# Mutating an antibody Fv against a Stormageddonvirus KOW domain-containing protein

Our target is a KOW domain-containing protein from Stormageddonvirus: MSENLTQQLRDLKEGDTVVYQGRDHKVFRVKGKWIGLIDPERERMFSTNEKGVVQGPVAHFAVPLTEVDLTS

Our starting Fv, with each chain numbered sequentially: VH: EVQLVESGGGLVQPGGSLRLSCAASGFTVYNKMIHWVRQAPGKGLEWVAYIQSKYGDKDYADSVKGRFTISADTSKNTAYLQMNSLRAEDTAVYYCSRFTWGSYSPDDGTYWGQGTLVTVSS VL: DIQMTQSPSSLSASVGDRVTITCRASQAVDVFLAWYQQKPGKAPKLLIYAINNLESGVPSRFSGSGSGTDFTLTISSLQPEDFATYYCQSLDDKVTFGQGTKVEIK

Folding the sequences together gives this model.
């Protein structure tokens, strides 16, 4: 394990840009080794029980921090 | 199609060793965090360990630390759980799993194998 | 480490009943909270992620709520196929499951 790369990943914070699945994403949550991502260029309809069907950006909850790539 | 298949379970005496395998298909183990989760008969789910091979990142539950070693062989697309110094309380079905929430592609999502039974008994 | 405590440990209910299961975390979990259903002999199945988001294919009678350390799974009208054990899960440096709640259908 590279300590330098791990530290760069641990320094990620809300608003940072990372690459996930070949696309830029914005970080919207960080907790421990887990990260929430949104794609500001894509939207979808999705369901929540409290709000029914809502429209919002494509979001990935609970992405392991080590599954993203840092921007150069 | 994403699949995880566990193998290597069986009957072993206390103090013995056993190695479990989690063969993956439909994605590359190198790029994903892989978990082991166990369930003793009639009991709840207990997380055991994870590995992320790209960075060599791994961690263990306190109940198994020092006795179990998680590893992966990326050329075989397989994760392993080496279990040493086995105890009766390690008796469980062992699942491997990977997950991401909010999935919209096959490269995301929550996947579990079918489980493999480990019985530690005299 | 985070500890997750579920209540009740088990319950019996009739078809059509409203069922409520709670999960309490020893520390704040933020949105990293999920609910799983497990039927005998099967691997767990994700029902709800990030507190209140329904996984694809899960019936709308399942709902999640809560914040901070207190979370609830609700089944608005219990069906026979809902006989199962339910687990909450939190994510942090380690993964933690609640001890489970067994729901029996009469």
């Amino acid at each position: 394990m590279s300590e330098n790369l791990t530290q760069q990943l641990r320094d990620l914070k809300e608003g940072d840009t990372v690459v996930y699945q070949g696309r830029d994403h914005k970080v919207f949550r960080v907790k421990g080794k887990w990260i929430g991502l949104i794609d500001p260029e894509r939207e979808r309809m999705f369901s929540t029980n409290e709000k029914g069907v809502v429209q919002g950006p494509v979001a990935h909850f609970a992405v392991p921090l080590t599954e993203v790539d840092l921007t150069s | 199609e994403v699949q995880l298949v566990e193998s290597g379970g069986g009957l072993v005496q206390p103090g013995g060793s056993l190695r479990l395998s989690c063969a993956a298909s439909g994605f590359t183990v190198y790029n994903k965090m892989i978990h082991w989760v166990r369930q003793a008969p009639g009991k709840g789910l207990e997380w055991v360990a994870y590995i992320q091979s790209k960075y060599g990142d791994k961690d263990y539950a306190d109940s198994v630390k020092g006795r179990f070693t998680i590893s992966a062989d990326t050329s075989k697309n397989t994760a392993y759980l080496q279990m040493n110094s086995l105890r009766a309380e390690d008796t469980a079905v062992y699942y491997c799993s990977r997950f991401t929430w909010g999935s919209y592609s096959p490269d995301d999502g929550t996947y579990w194998g079918q489980g493999t039974l480990v019985t530690v008994s005299s | 480490d985070i500890q997750m405590t579920q209540s009740p440990s088990s319950l019996s209910a009739s078809v059509g009943d409203r069922v409520t299961i709670t999960c309490r975390a020893s520390q704040a979990v933020d949105v990293f909270l999920a609910w799983y259903q497990q039927k005998p002999g099967k691997a767990p199945k994700l029902l709800i992620y990030a507190i209140n988001n329904l996984e694809s294919g899960v019936p709308s009678r399942f709902s999640g709520s809560g914040s901070g350390t207190d979370f609830t799974l609700t089944i608005s009208s219990l069906q026979p196929e809902d006989f199962a054990t339910y687990y909450c899960q939190s994510l942090d440096d380690k993964v933690t499951f609640g001890q489970g709640t067994k729901v029996e259908i009469k």

All structures and binding effects here are model predictions, and experiments might show otherwise.

## H:F99K

H: and L: mark the binder's heavy and light chains; unprefixed residues are the target's. We begin with H:Phe99 in CDR-H3, which rests against Trp34. The way I see it, H:F99K is a large predicted loss for binding. No reliable pose emerges, probably because a charged lysine poorly replaces a ring beside tryptophan.

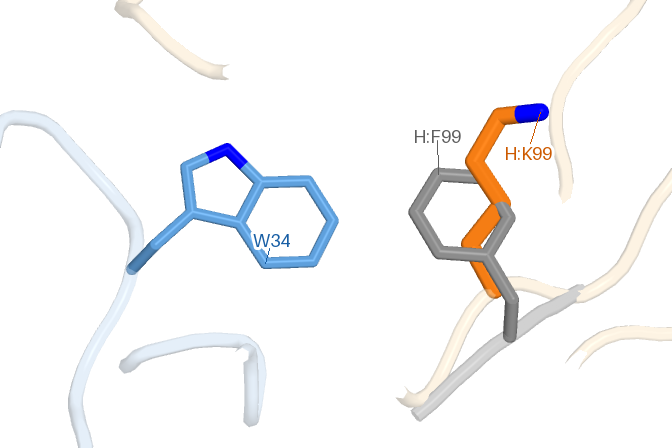
H:F99K near Trp34, overlaid on the earlier pose, with the old side chain gray, the new orange and the target blue. These views use one predicted model apiece and draw its polar contacts as dashes; only those that persist from model to model count as bonds in the text.

## H:H35L + L:F32L

H:His35 also touches Trp34, while L:Phe32 in CDR-L1 contacts Arg29, Lys31, Trp34, Ile35 and Ala62. Carrying both leucines, the modelled complex appears far less stable than the running best. Its pose is uncertain, and this trial cannot apportion the blame.

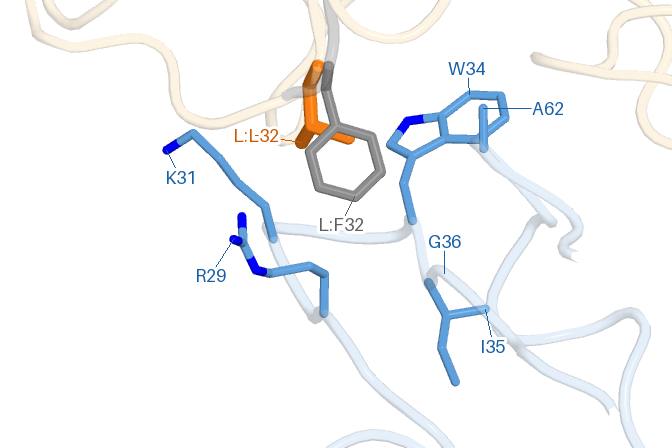
L:F32L near Arg29, Lys31 and Trp34, overlaid on the earlier pose.

## H:W101L

H:Trp101 lies against Phe61 and Ala62, with a backbone hydrogen bond to Phe61. H:W101L renders the binder much less potent in the prediction. Leucine bonds to Ala62 instead, the pose shifts, and H:Met33 and H:His35 leave Trp34. The large ring may help seat the binder.

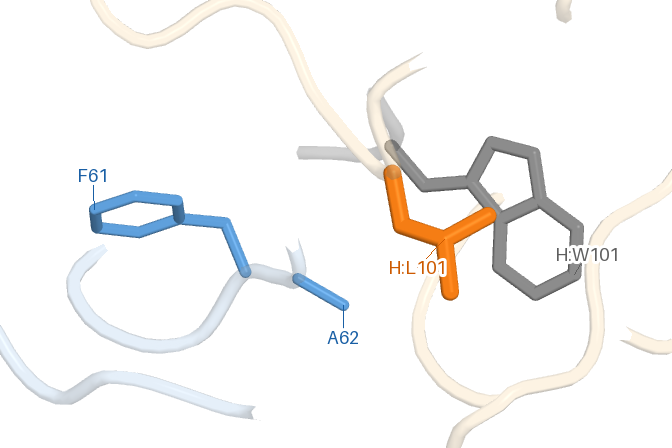
H:W101L beside Phe61 and Ala62.

## L:F32L

Now we change only L:Phe32, which spans the strand residues around Trp34. With L:F32L, this binder is predicted to grip the target far worse. Again no dependable pose forms, even with H:His35 intact. Leucine is hydrophobic, but apparently cannot replace that broad, flat surface.

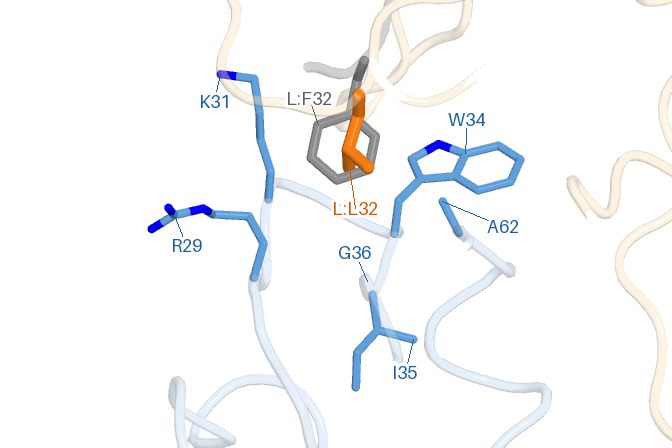
L:F32L near Trp34, Ile35 and Ala62.

## H:K54Y + H:G102Y + H:S103D + L:N53S

H:Lys54 forms a salt bridge with Asp69, H:Gly102 grazes Ala59 through Phe61, and the other two lack steady contacts. According to the structural model, these mutations sharply decrease binding. H:Tyr102 reaches Tyr20, Gln21, His25 and Phe61, H:Asp103 pairs with Arg42, and L:Ser53 bonds to Val58's backbone. But the pose shifts, and bonds to Asp69, Thr66 and Phe61 disappear, perhaps outweighing the additions.

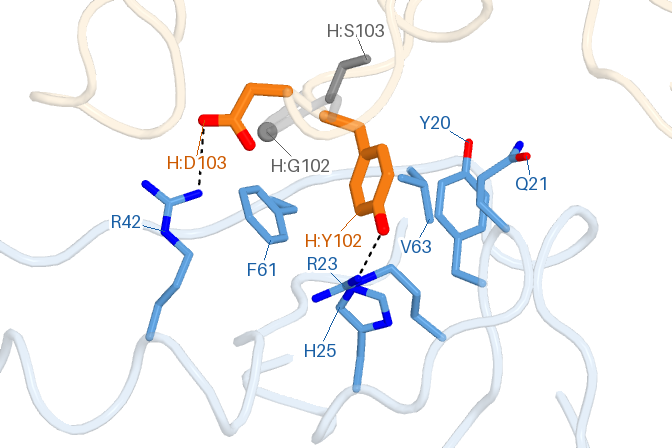
H:G102Y + H:S103D near His25, Arg42 and Phe61, with the old binder overlaid on the new pose.

## H:D59W

H:Asp59 in CDR-H2 only brushes Lys33. The way I see it, H:D59W is a predicted loss for binding. Tryptophan does settle against Lys33, so contacts don't explain this; removing a negative charge near lysine might.

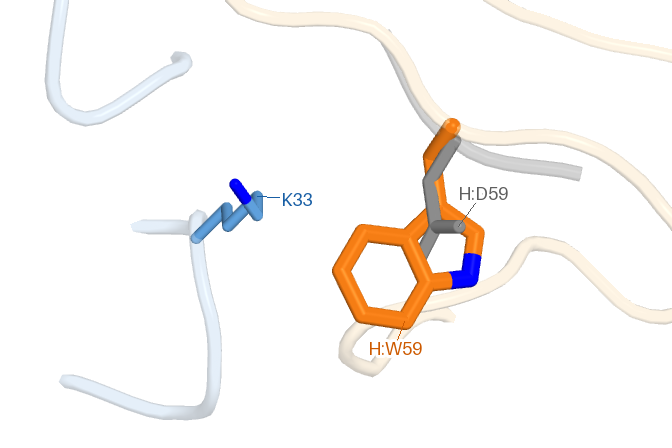
H:D59W beside Lys33.

## L:N53Q + L:L91E

L:Asn53 has no lasting contact, while L:Leu91 in CDR-L3 leans on Trp34. Carrying this pair, the computed complex appears much less stable than the running best. No trustworthy pose results. I suspect burying glutamate against Trp34, though neither mutation is tested alone.

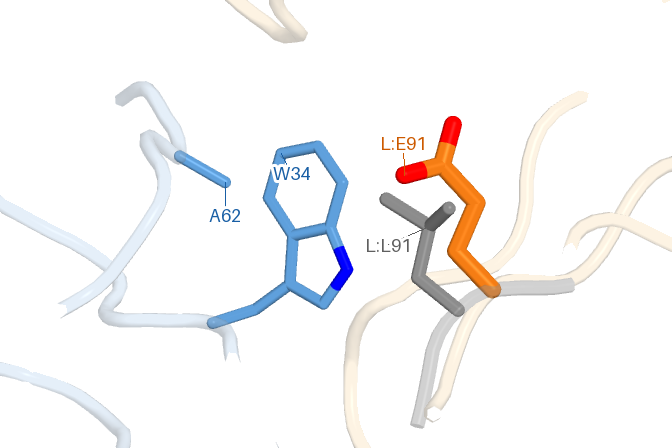
L:L91E near Trp34 and Ala62.

## L:V95A

L:Val95 just reaches Trp34. L:V95A renders the binder less potent, the model predicts. Alanine loses that touch, and the salt bridge from L:Asp92 to Lys31 goes too, as do contacts with Thr66 and Val58. Valine may brace its neighbors.

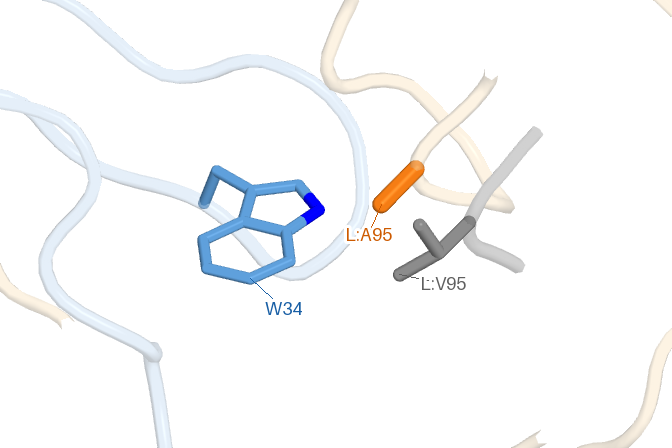
L:V95A near Trp34.

## H:G56I

H:Gly56 in CDR-H2 skims Met1. With H:G56I, this binder is expected to grip the target about the same. Isoleucine merely grazes Met1 and Asn4, suggesting spare room at this edge. We keep the starting design.

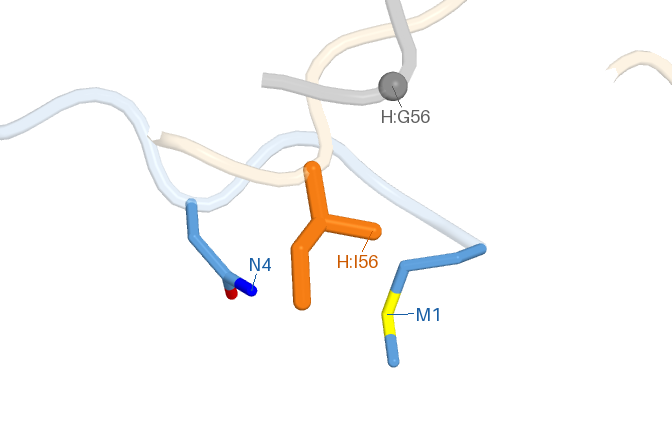
H:G56I near Met1 and Asn4.

## H:S105F

H:Ser105 in CDR-H3 lightly touches Gln21. According to the structural model, H:S105F increases binding. Phenylalanine covers Tyr20, Gln21 and His25, plausibly supplying a surface that serine is too small to offer. The pose shifts, with H:Tyr104 replacing H:Trp101 against Phe61. This becomes the running best.

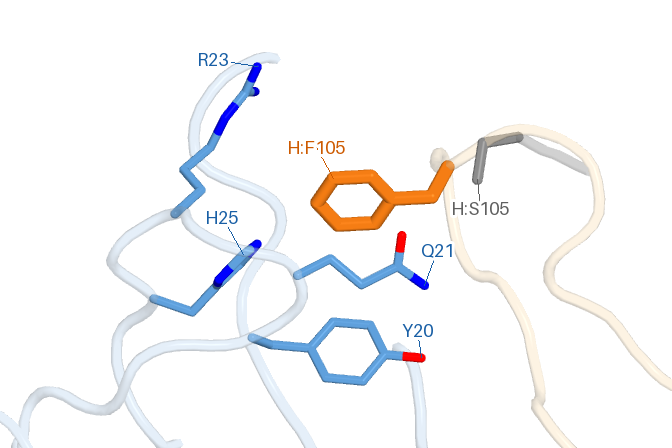
H:S105F beside Tyr20, Gln21, Arg23 and His25.

## H:Q52R + H:K54Q + H:F105D + L:V29A

H:Gln52 bonds to Thr66's backbone, H:Lys54 pairs with Asp69, H:Phe105 covers the Tyr20 patch, and L:Val29 grazes Lys31. The way I see it, this set is a heavy predicted loss for binding. The model finds no convincing pose, and disturbing several anchors together may be why.

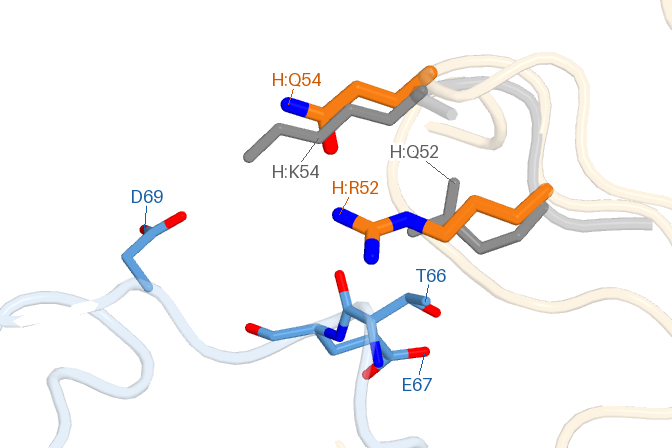
H:Q52R + H:K54Q near Thr66, Glu67 and Asp69, overlaid on the earlier pose.

## H:Y104W + H:D107N

H:Tyr104 hydrogen-bonds to Arg23 and His25 and touches Asp39, Pro40 and Phe61; H:Asp107 has no steady partner. Carrying both mutations, the modelled complex appears about as stable as the running best. Tryptophan moves to Arg42 and Val58, seemingly an even trade, while asparagine stays unengaged. We keep neither.

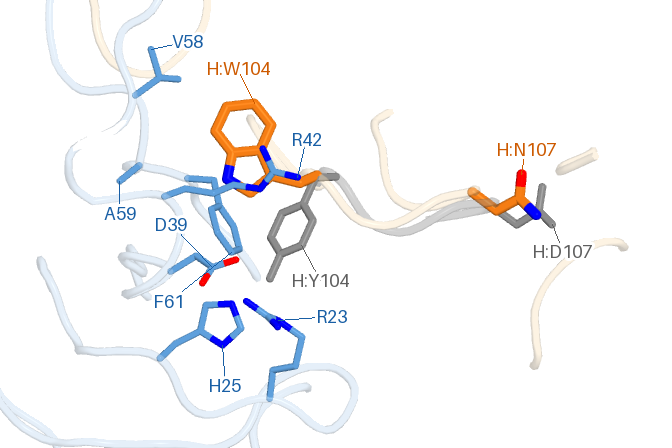
H:Y104W + H:D107N near Arg23, His25, Arg42 and Val58.

## H:Q52K + L:A50L

H:Gln52 holds Thr66, while L:Ala50 in CDR-L2 now has no steady contact. Together, these mutations render the binder more potent in the prediction. Lysine keeps the backbone bond and reaches acidic Glu67, and leucine nestles against Phe28, His60 and Phe61. Either could be responsible, even as H:Lys54 lets go of Asp69. Both join the running best.

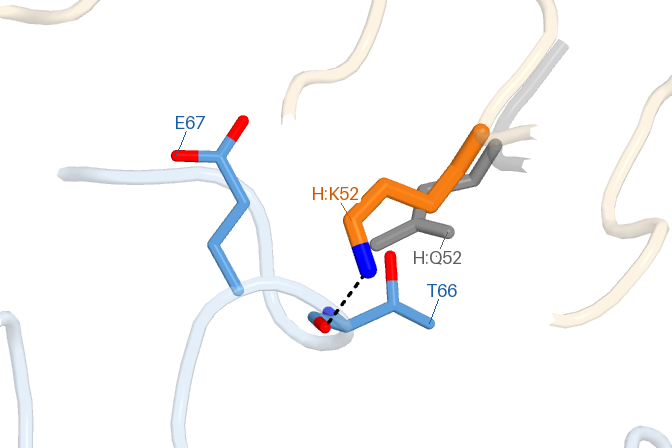
H:Q52K beside Thr66 and Glu67.

## H:F105D

Next comes a single change to H:Phe105, still against Tyr20, Gln21 and His25. With H:F105D, this binder is predicted to grip the target worse. Aspartate offers only a hydrogen bond to Gln21. Like serine, it probably covers too little of the patch.

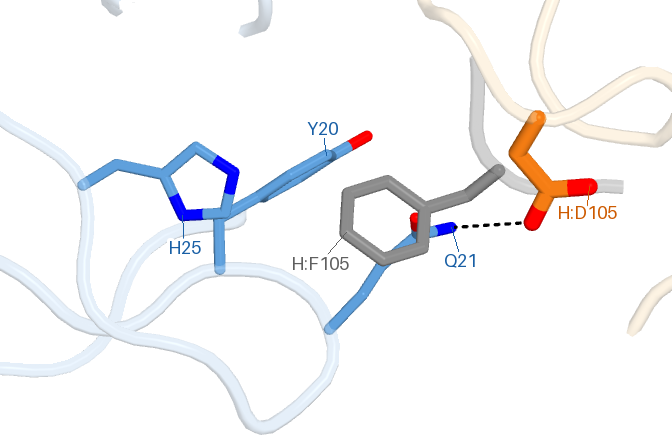
H:F105D beside Tyr20, Gln21 and His25.

## H:Y55R + H:F99H + H:S103R + H:Y104F

H:Tyr55 contacts Ser2 and Leu5, H:Phe99 meets Trp34, H:Ser103 touches Phe61, and H:Tyr104 bonds to Arg23 and His25. According to the structural model, these mutations greatly decrease binding. H:Arg55 gains a salt bridge with Asp69, but H:His99 scarcely reaches Trp34, H:Arg103 sits near like-charged Arg42, and H:Phe104 lacks tyrosine's hydrogen bonds. Any of these could contribute.

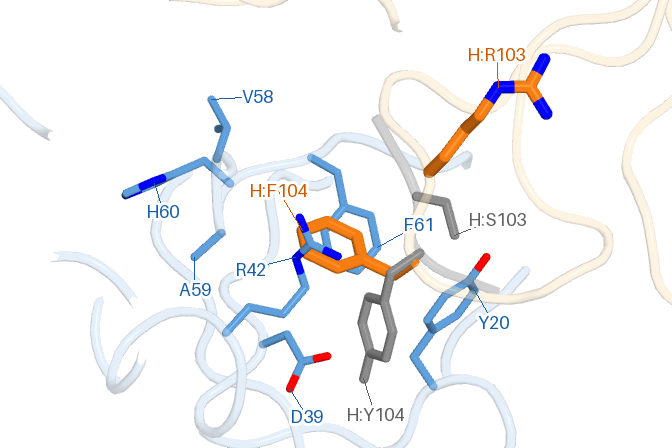
H:Y104F + H:S103R near Asp39, Arg42 and Phe61.

## L:D30Y + L:D92F

L:Asp30 and L:Asp92 form salt bridges with Arg29 and Lys31, respectively. The way I see it, this pair is a major predicted loss for binding. The pose becomes unreliable, likely because neutral rings cannot balance that positively charged strand.

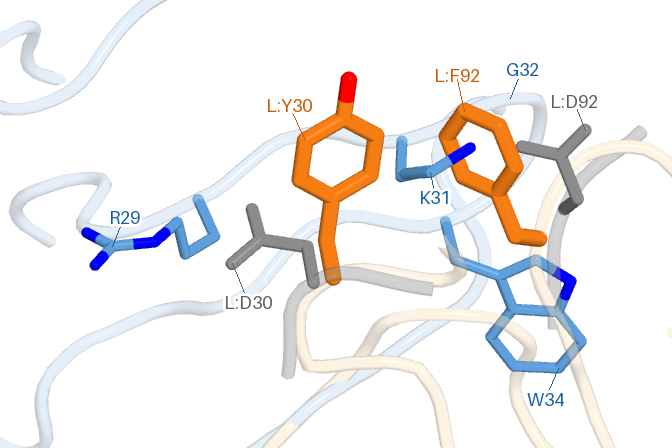
L:D30Y + L:D92F near Arg29 and Lys31, overlaid on the earlier pose.

## H:K54Q + H:K58T + H:Y104W + H:D107N

Of these four, only H:Tyr104 now engages the target steadily, around Arg23, His25, Asp39, Pro40 and Phe61. Carrying all four mutations, the computed complex appears more stable than the running best. Tryptophan lies against Arg42, Met45 and Pro57, while the others remain unengaged. H:Y104W + H:D107N was neutral earlier, so the difference may come from the changed background or from removing the lysines. We keep all four.

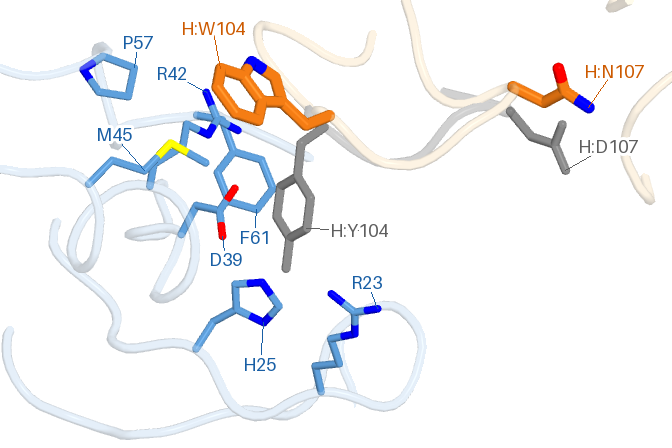
H:Y104W + H:D107N near Arg42, Met45 and Pro57.

## What this target wants

The best design overall carries H:Q52K + H:K54Q + H:K58T + H:Y104W + H:S105F + H:D107N + L:A50L. It is predicted to bind far better than the start, with a confidently modelled interface.

Its sequence: VH: EVQLVESGGGLVQPGGSLRLSCAASGFTVYNKMIHWVRQAPGKGLEWVAYIKSQYGDTDYADSVKGRFTISADTSKNTAYLQMNSLRAEDTAVYYCSRFTWGSWFPNDGTYWGQGTLVTVSS VL: DIQMTQSPSSLSASVGDRVTITCRASQAVDVFLAWYQQKPGKAPKLLIYLINNLESGVPSRFSGSGSGTDFTLTISSLQPEDFATYYCQSLDDKVTFGQGTKVEIK

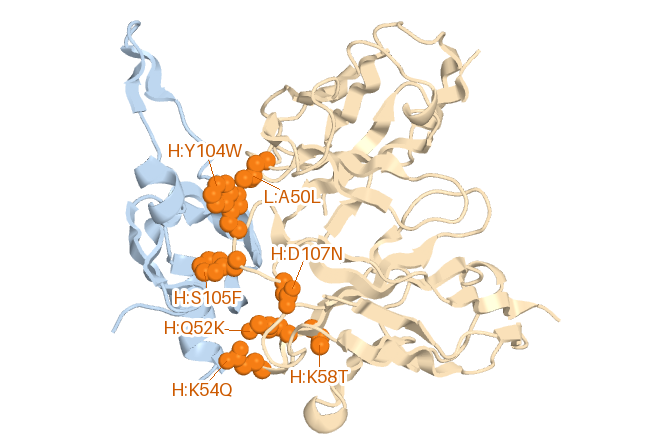
The final complex, with the target pale blue, the binder pale orange and the mutated side chains as orange spheres.

The predictions favor a largely hydrophobic enclosure for Trp34, built from H:Phe99, L:Phe32, L:Leu91, H:Met33 and H:His35, with L:Val95 retained nearby. They favor aromatic rings in CDR-H3: H:Trp101 at Ala62, H:Phe105 over Tyr20, Gln21 and His25, and tryptophan or tyrosine at H:104. L:Leu50 appears to suit the Phe28 and Phe61 surface, though it is never tested alone.

Around that core, the predictions favor complementary charges: L:Asp30 and L:Asp92 facing Arg29 and Lys31, H:Asp57 facing Lys33, and H:Lys32 and H:Lys52 near Glu67.

They disfavor placing charge against Trp34, shrinking the central rings, and replacing aspartates near the target's basic residues with aromatics. A new contact alone is no guarantee of a predicted gain.